# Shaping a nanobody against an ArsR-type helix-turn-helix protein

The starting design is a nanobody that lays its framework, CDR1 and CDR2 against a loop and an adjoining helix of the target, an HTH ArsR-type domain-containing protein from Actinomycetota. All structures and outcomes here are computed, and none has been checked by experiment.

Target sequence: MMDPDFDEFLHVPARLSVVALLAPADWVEFGFVRDAVDTSDSALSKQVSALADAGYVEVRKTRNRTGRHTHLRLTPHGRQAFQRHASALERIVAAARMPLE

Starting nanobody: EVQLLESGGGEVQPGGSLRLSCAASGFAISKGFVSWYRQAPGKQREWVSTINPNGKIYYAESVKGRFTISRDNAKNTLYLQMSSLRAEDTAVYYCATIPRASVLAFLIGLKQYWGQGTLVTVKP

A model of the two together, with the target as the first chain:
Amino acid sequence: MMDPDFDEFLHVPARLSVVALLAPADWVEFGFVRDAVDTSDSALSKQVSALADAGYVEVRKTRNRTGRHTHLRLTPHGRQAFQRHASALERIVAAARMPLE
Amino acid sequence: EVQLLESGGGEVQPGGSLRLSCAASGFAISKGFVSWYRQAPGKQREWVSTINPNGKIYYAESVKGRFTISRDNAKNTLYLQMSSLRAEDTAVYYCATIPRASVLAFLIGLKQYWGQGTLVTVKP
């Protein structure tokens, strides 16, 4: 039986990494996220756009003398979806650790 | 085995300075992403600053120009030099890490390791 908390949209490695990094905080700088998940500006932008279109991530852009700065955070909807998905993954991992017979 | 212990918090007047320390064990601080976060009562935790393994540094807009993150690899310690402190900087400050030694732990657990926090109070 498929776990009802399993979120196929979030279960994309690049997308899941971004969401998990954002989960413990409010606003996080784009460059830090890009470097921590070891990706490019364009690849991260694609994942952020997909997450924003799904209503999971909010984007804030600012401008100053050092240029443009983009910040990311999970919406309440995205945070809840990630929590449910993470719980489903934990159950899958727990099932794989069944005792040897 | 990854452990982080913050210190240096206390009370300070507006405009004052404090230096926070985070002693790390169980990994080499030079090989992880190491960060400061803070949480004021009743608010969401805020990311403050990160130093990457390659030495690149990021700051939240609210602290840029006032706070300086640094590390001492020989002492395995992360620092946050805070200056021009304001009432809105009052919070419990946490250090956190994604240790480089466990890339799969990052992907699978997507887990940062956290210290217990140190309280900074900026009095009116």
């Amino acid at each position: 039986m498929m776990d009802p908390d399993f979120d196929e949209f979030l279960h994309v490695p690049a997308r899941l990494s971004v969401v998990a990094l954002l989960a413990p905080a409010d606003w996080v700088e784009f460059g830090f996220v890009r470097d921590a998940v070891d990706t490019s500006d364009s690849a991260l932008s694609k994942q952020v756009s997909a997450l924003a279109d799904a209503g999971y991530v909010e984007v804030r852009k600012t401008r100053n003398r050092t240029g443009r700065h983009t910040h990311l955070r999970l919406t309440p909807h995205g945070r809840q979806a990630f929590q449910r998905h993470a719980s489903a993954l934990e159950r899958i991992v727990a099932a794989a650790r069944m005792p040897l017979e | 085995e990854v452990q982080l212990l913050e210190s240096g918090g206390g009370e300070v007047q507006p405009g004052g300075s404090l230096r926070l320390s985070c002693a790390a064990s169980g990994f080499a601080i030079s090989k992880g992403f190491v960060s400061w976060y803070r949480q004021a009562p009743g608010k969401q935790r805020e990311w403050v600053s990160t130093i990457n393994p390659n030495g690149k540094i990021y700051y939240a807009e609210s602290v840029k120009g006032r706070f300086t993150i640094s590390r001492d690899n020989a002492k395995n310690t992360l620092y946050l030099q805070m200056s021009s402190l304001r009432a809105e900087d009052t919070a419990v400050y946490y250090c956190a890490t994604i240790p480089r030694a466990s890339v799969l732990a990052f992907l699978i657990g997507l887990k940062q390791y956290w210290g217990q926090g140190t309280l900074v109070t900026v009095k009116p």

Numbering runs sequentially along each chain rather than by an antibody scheme, and residues belong to the binder unless marked as the target's. Phe33, Trp47, Thr50 and Tyr58 surround target Phe32, while Asn52 and Tyr58 hydrogen-bond to target Asp35. Tyr37, Gln44, Arg45 and Trp114 meet the target loop from Pro24 to Asp26. Each design is built from and compared with the best so far, called the template.

## CDR1, CDR2 and the middle of CDR3

What does S35Y/Y58F do, given that Ser35 grazes target Phe32, while Tyr58 lies against target Glu29, Gly31 and Phe32 and hydrogen-bonds to target Arg34, Asp35 and the Gly31 backbone?

The pair is predicted to be very damaging, and no reliable pose emerges. Losing the tyrosine hydroxyl, crowding position 35, or both could be responsible.

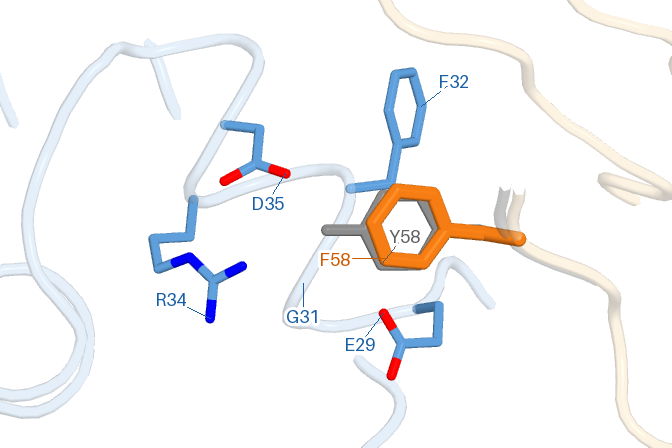
Y58F overlaid on the earlier pose, with the old side chain gray, the new one orange, and target Glu29, Gly31, Phe32, Arg34 and Asp35 blue. The close-ups each come from a single predicted structure, whose polar contacts are dashed; only those that persist from model to model count as bonds in the text.

Does V103G matter, when Val103 in CDR3 makes no lasting contact with the target?

It is expected to help, and this design becomes the template. Gly103 makes no lasting contact either, and Tyr58 loses its bond to the target Gly31 backbone, so the contacts do not explain the gain. Glycine may let the loop bend more easily.

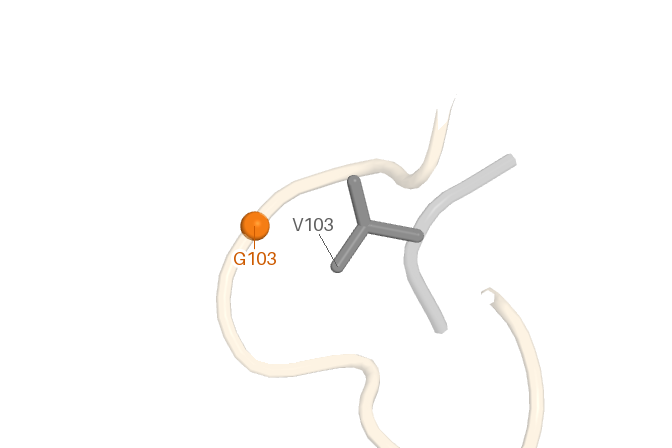
V103G, with the old binder overlaid on the new pose and no target residue near enough to draw.

How does T50V/Y58Q/L107D fare, where Thr50 touches target Phe32, Tyr58 covers target Gly31 and Phe32 and bonds to target Asp35, and Leu107 rests on target Leu16?

It ranks far lower, with no dependable placement. Removing an aromatic ring and putting a charge beside a leucine are both plausible costs.

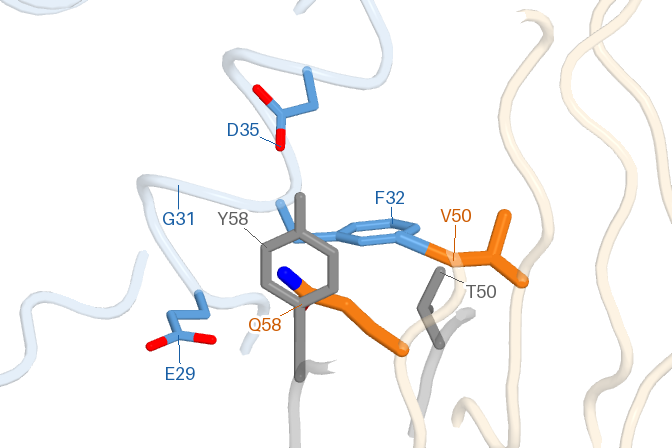
Y58Q and T50V beside target Glu29, Gly31, Phe32 and Asp35.

What about S35F/K56E, which replaces the serine bordering target Phe32 and a lysine that forms a salt bridge with target Asp35, close to target Arg34?

This is expected to be a much weaker binder, and its pose is uncertain. Glutamate may repel target Asp35, and phenylalanine may not fit at position 35.

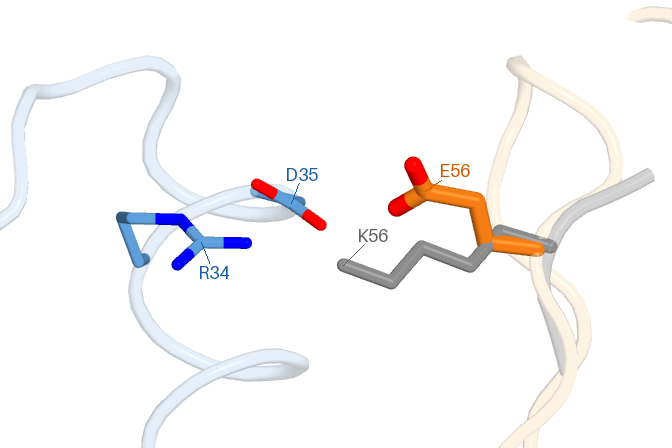
K56E overlaid on the earlier pose, near target Arg34 and Asp35.

## Around target Phe32 and Asp35

What happens with T50V alone, at the threonine lying against target Phe32?

It is predicted to be harmful. Val50 still meets the ring, and hydrogen bonds form from Asn52 to target Asp35 and from Tyr58 to target Arg34, so the contacts offer no clear cause. Valine is close to threonine in shape, which suggests that the hydroxyl matters.

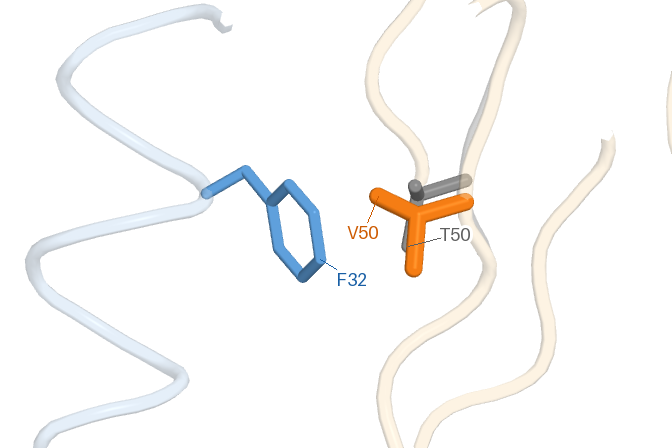
T50V next to target Phe32.

And T50V/I98M, which also changes an isoleucine that just brushes target Leu21 and Ala36?

The design ranks lower than the template. Met98 sits more fully against both residues and Val50 stays on target Phe32, but the extra packing apparently does not offset T50V.

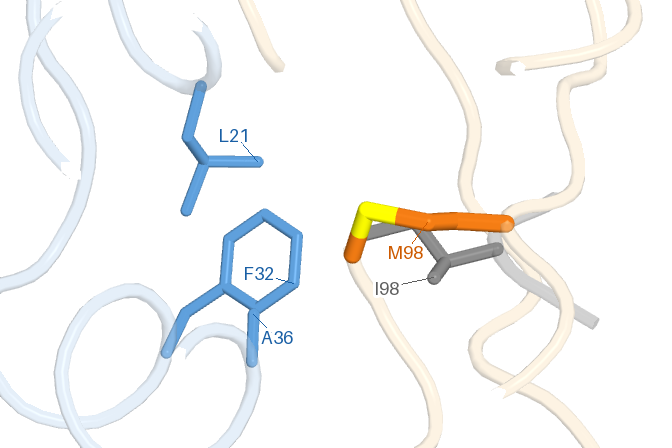
I98M with target Leu21, Phe32 and Ala36.

What does K56H do at the lysine paired with target Asp35?

It is expected to hurt. His56 has no stable partner, although Asn52 and Tyr58 gain hydrogen bonds. Histidine is shorter and mostly uncharged, and the lost salt bridge probably outweighs any relief from repulsion by target Arg34.

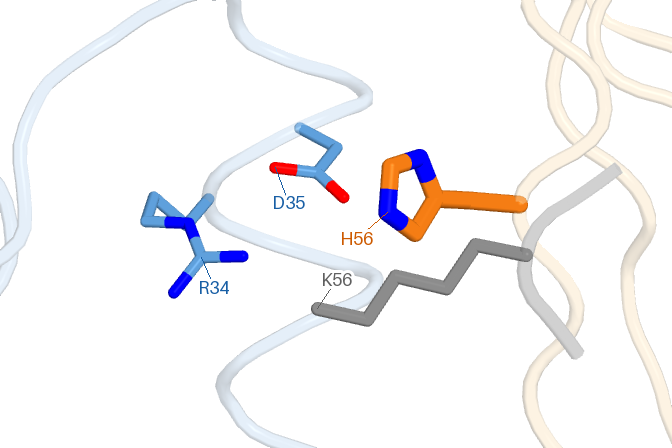
K56H near target Arg34 and Asp35.

## Along CDR3

How does A105F turn out, at an alanine with no regular target contact?

It is predicted to be harmless but no improvement, so the template stays. Asn52 and Tyr58 pick up hydrogen bonds, while Phe105 finds no partner and may simply face away.

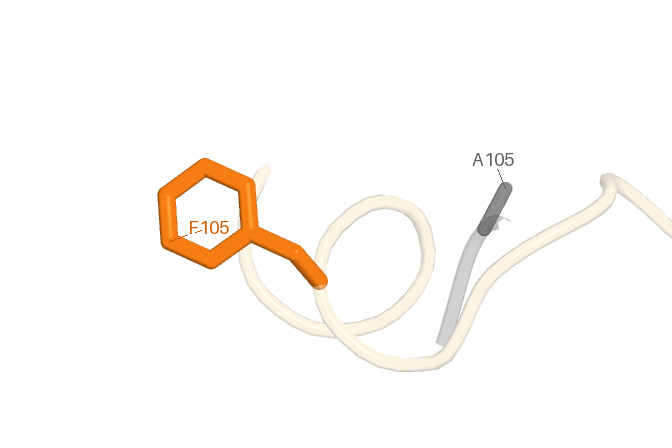
A105F, with the old binder overlaid on the new pose and no target residue within drawing range.

What follows from L110Q, where Leu110 leans on target Ser17 and Val37?

A weaker binder is expected. Gln110 loses those contacts and the Lys56 salt bridge disappears, despite new hydrogen bonds from Asn52 and Tyr58. This position seems to need a nonpolar side chain.

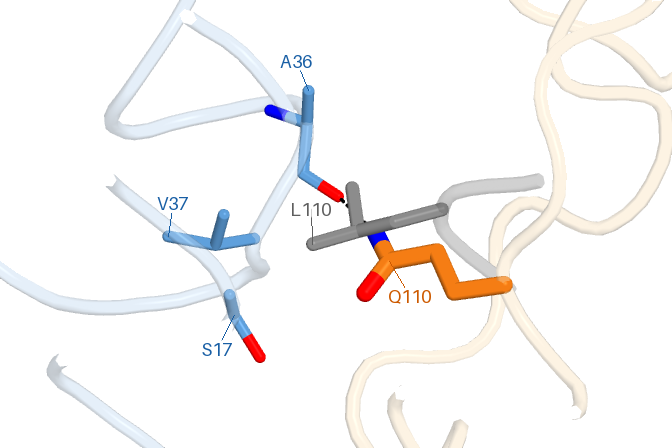
L110Q with target Ser17, Ala36 and Val37.

## The CDR1 and CDR2 face

What does S35Y/T50V do to the serine and threonine beside target Phe32?

It is predicted to be severely harmful, leaving no trustworthy pose. T50V alone keeps its pose and costs less, so the tyrosine appears to add the damage, probably by crowding.

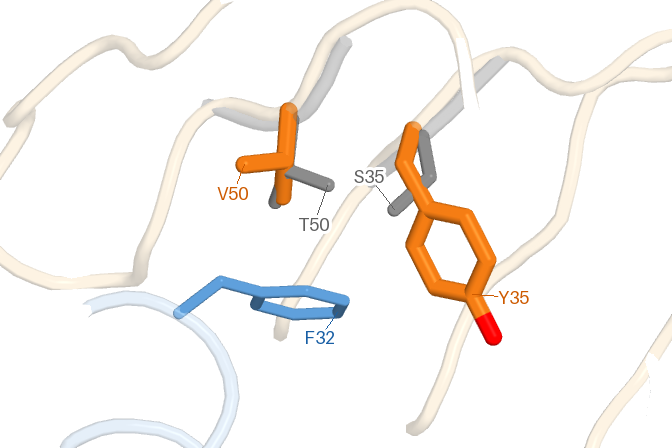
T50V and S35Y overlaid on the earlier pose, around target Phe32.

Where does F33L/Q112P land, when Phe33 presses on target Phe32, Asp35 and Ala36, and Gln112 skims target Leu21 and Pro24?

It ranks far below the template and cannot be placed with confidence. Leucine may cover the helix poorly, or proline may distort the base of CDR3.

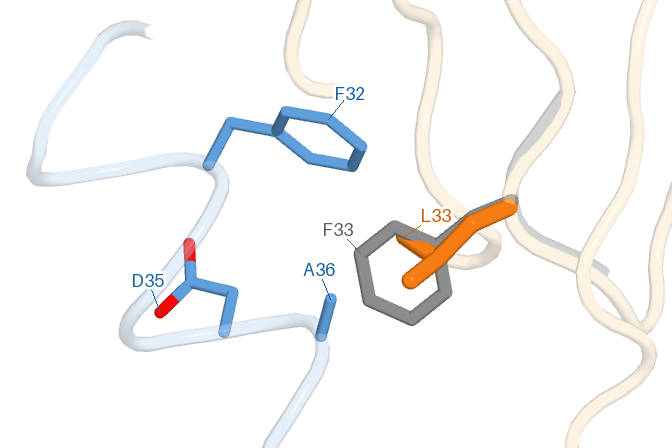
F33L overlaid on the earlier pose, with target Phe32, Asp35 and Ala36.

What of N52R/K56S/Y58M, at residues that meet target Asp35 through a light touch, a salt bridge and a hydrogen bond, respectively?

The combination is expected to hurt greatly, and no convincing pose remains. Stripping target Asp35 of its partners is a likely cause, though no single substitution can be blamed.

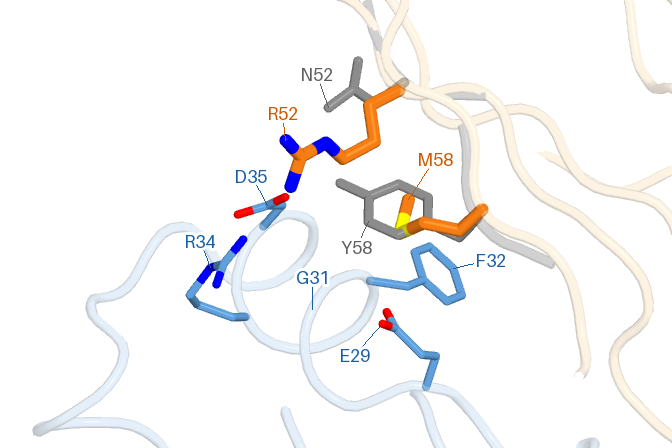
Y58M and N52R overlaid on the earlier pose, facing target Glu29, Gly31, Phe32, Arg34 and Asp35.

How does T50N/N52T/Y58R compare, given that Thr50 touches target Phe32, Asn52 grazes target Asp35, and Tyr58 contacts both?

It ranks much lower. Asn50 stays on target Phe32, Thr52 meets target Asp35, and Arg58 forms salt bridges with target Glu29 and Asp35 and bonds to the target Gly31 backbone. However, Arg58 lies near target Arg34, Glu61 nears target Glu29, and Trp47 leaves target Val28. Like-charge repulsion and lost packing may outweigh the new bridges.

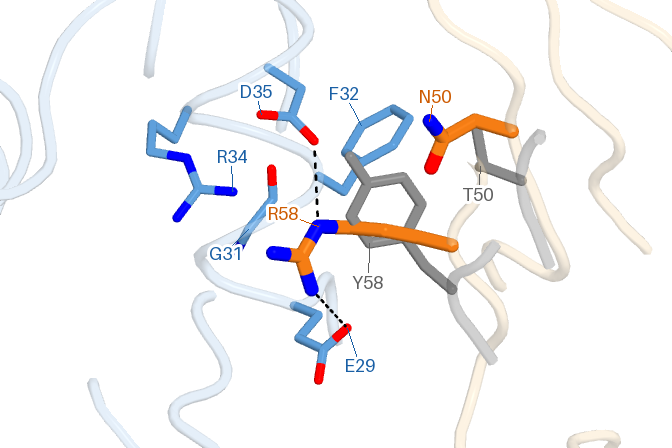
Y58R and T50N among target Glu29, Gly31, Phe32, Arg34 and Asp35.

## CDR3 and the target surface from Ser17 to Pro24

What comes of A101G/Q112F, where Ala101 has no lasting contact and Gln112 only just reaches target Leu21 and Pro24?

The pair is predicted to be advantageous and joins the template. Phe112 settles against both residues, while Gly101 brushes target Asp38. A ring on this nonpolar patch is the likelier explanation, but neither substitution is tested alone.

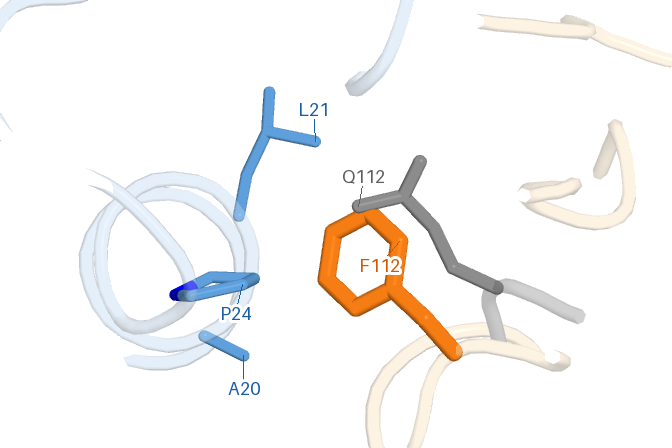
Q112F beside target Ala20, Leu21 and Pro24.

Does N54S/L110F change anything, with Asn54 lacking a steady partner and Leu110 now only grazing target Ala20, Phe82 and Leu89?

It ranks about level and is not carried forward. Phe110 rests on target Ala20 and Ser54 remains unengaged, so the ring appears to be tolerated while adding little here.

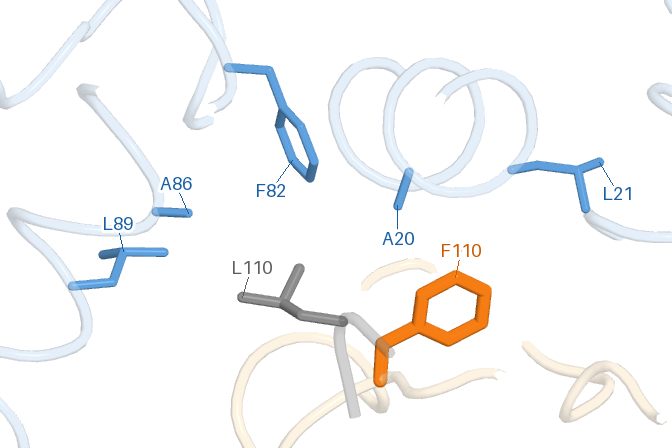
L110F with target Ala20, Leu21, Phe82, Ala86 and Leu89.

What about I57L/F106A/L110F, where Ile57 makes no regular contact, Phe106 covers target Ser17, Ala20 and Leu21, and Leu110 has the same light contacts?

This is expected to be a stronger binder and becomes the template. Phe110 takes over the patch that Phe106 covered, Leu57 and Ala106 have no stable contacts, and Leu104 reaches target Leu89 and Glu90. Removing one ring may make room for the other, though the individual contributions are unresolved.

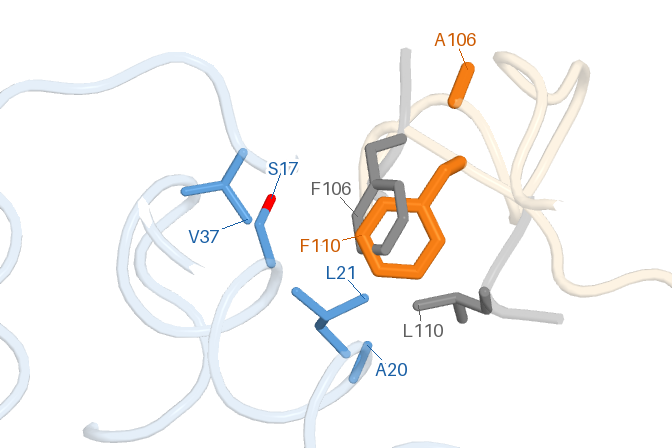
L110F and F106A, with the old binder overlaid on the new pose, near target Ser17, Ala20, Leu21 and Val37.

## The whole interface

The best design carries I57L/A101G/V103G/F106A/L110F/Q112F. It ranks far higher than the start, and its interface is predicted with confidence.

Its sequence: EVQLLESGGGEVQPGGSLRLSCAASGFAISKGFVSWYRQAPGKQREWVSTINPNGKLYYAESVKGRFTISRDNAKNTLYLQMSSLRAEDTAVYYCATIPRGSGLAALIGFKFYWGQGTLVTVKP

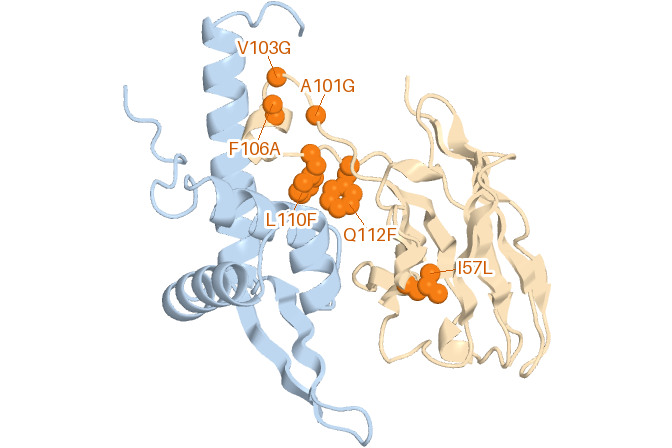
The final complex, with the target pale blue, the binder pale orange, and side chains that differ from the start as orange spheres.

Around target Phe32, the predictions favor keeping aromatic Phe33, Trp47 and Tyr58, with threonine at 50 and a small residue at 35. Target Asp35 is served by positive Lys56 and the Tyr58 hydroxyl. The unchanged framework holds the target loop, including a backbone hydrogen bond from Arg45 to target Asp26.

In CDR3, they favor nonpolar side chains: Leu104 on target Leu89, Glu90 and Val93, Ile108 on target Leu16, Phe110 on target Ser17, Ala20 and Leu21, and Phe112 on target Leu21 and Pro24. Small residues at 101, 103 and 106 accompany this arrangement.

They disfavor large rings at 35, valine at 50, loss of the charge at 56 and polar glutamine at 110. Every design that replaces Phe33 or Tyr58 also ranks far lower, although each carries other substitutions too.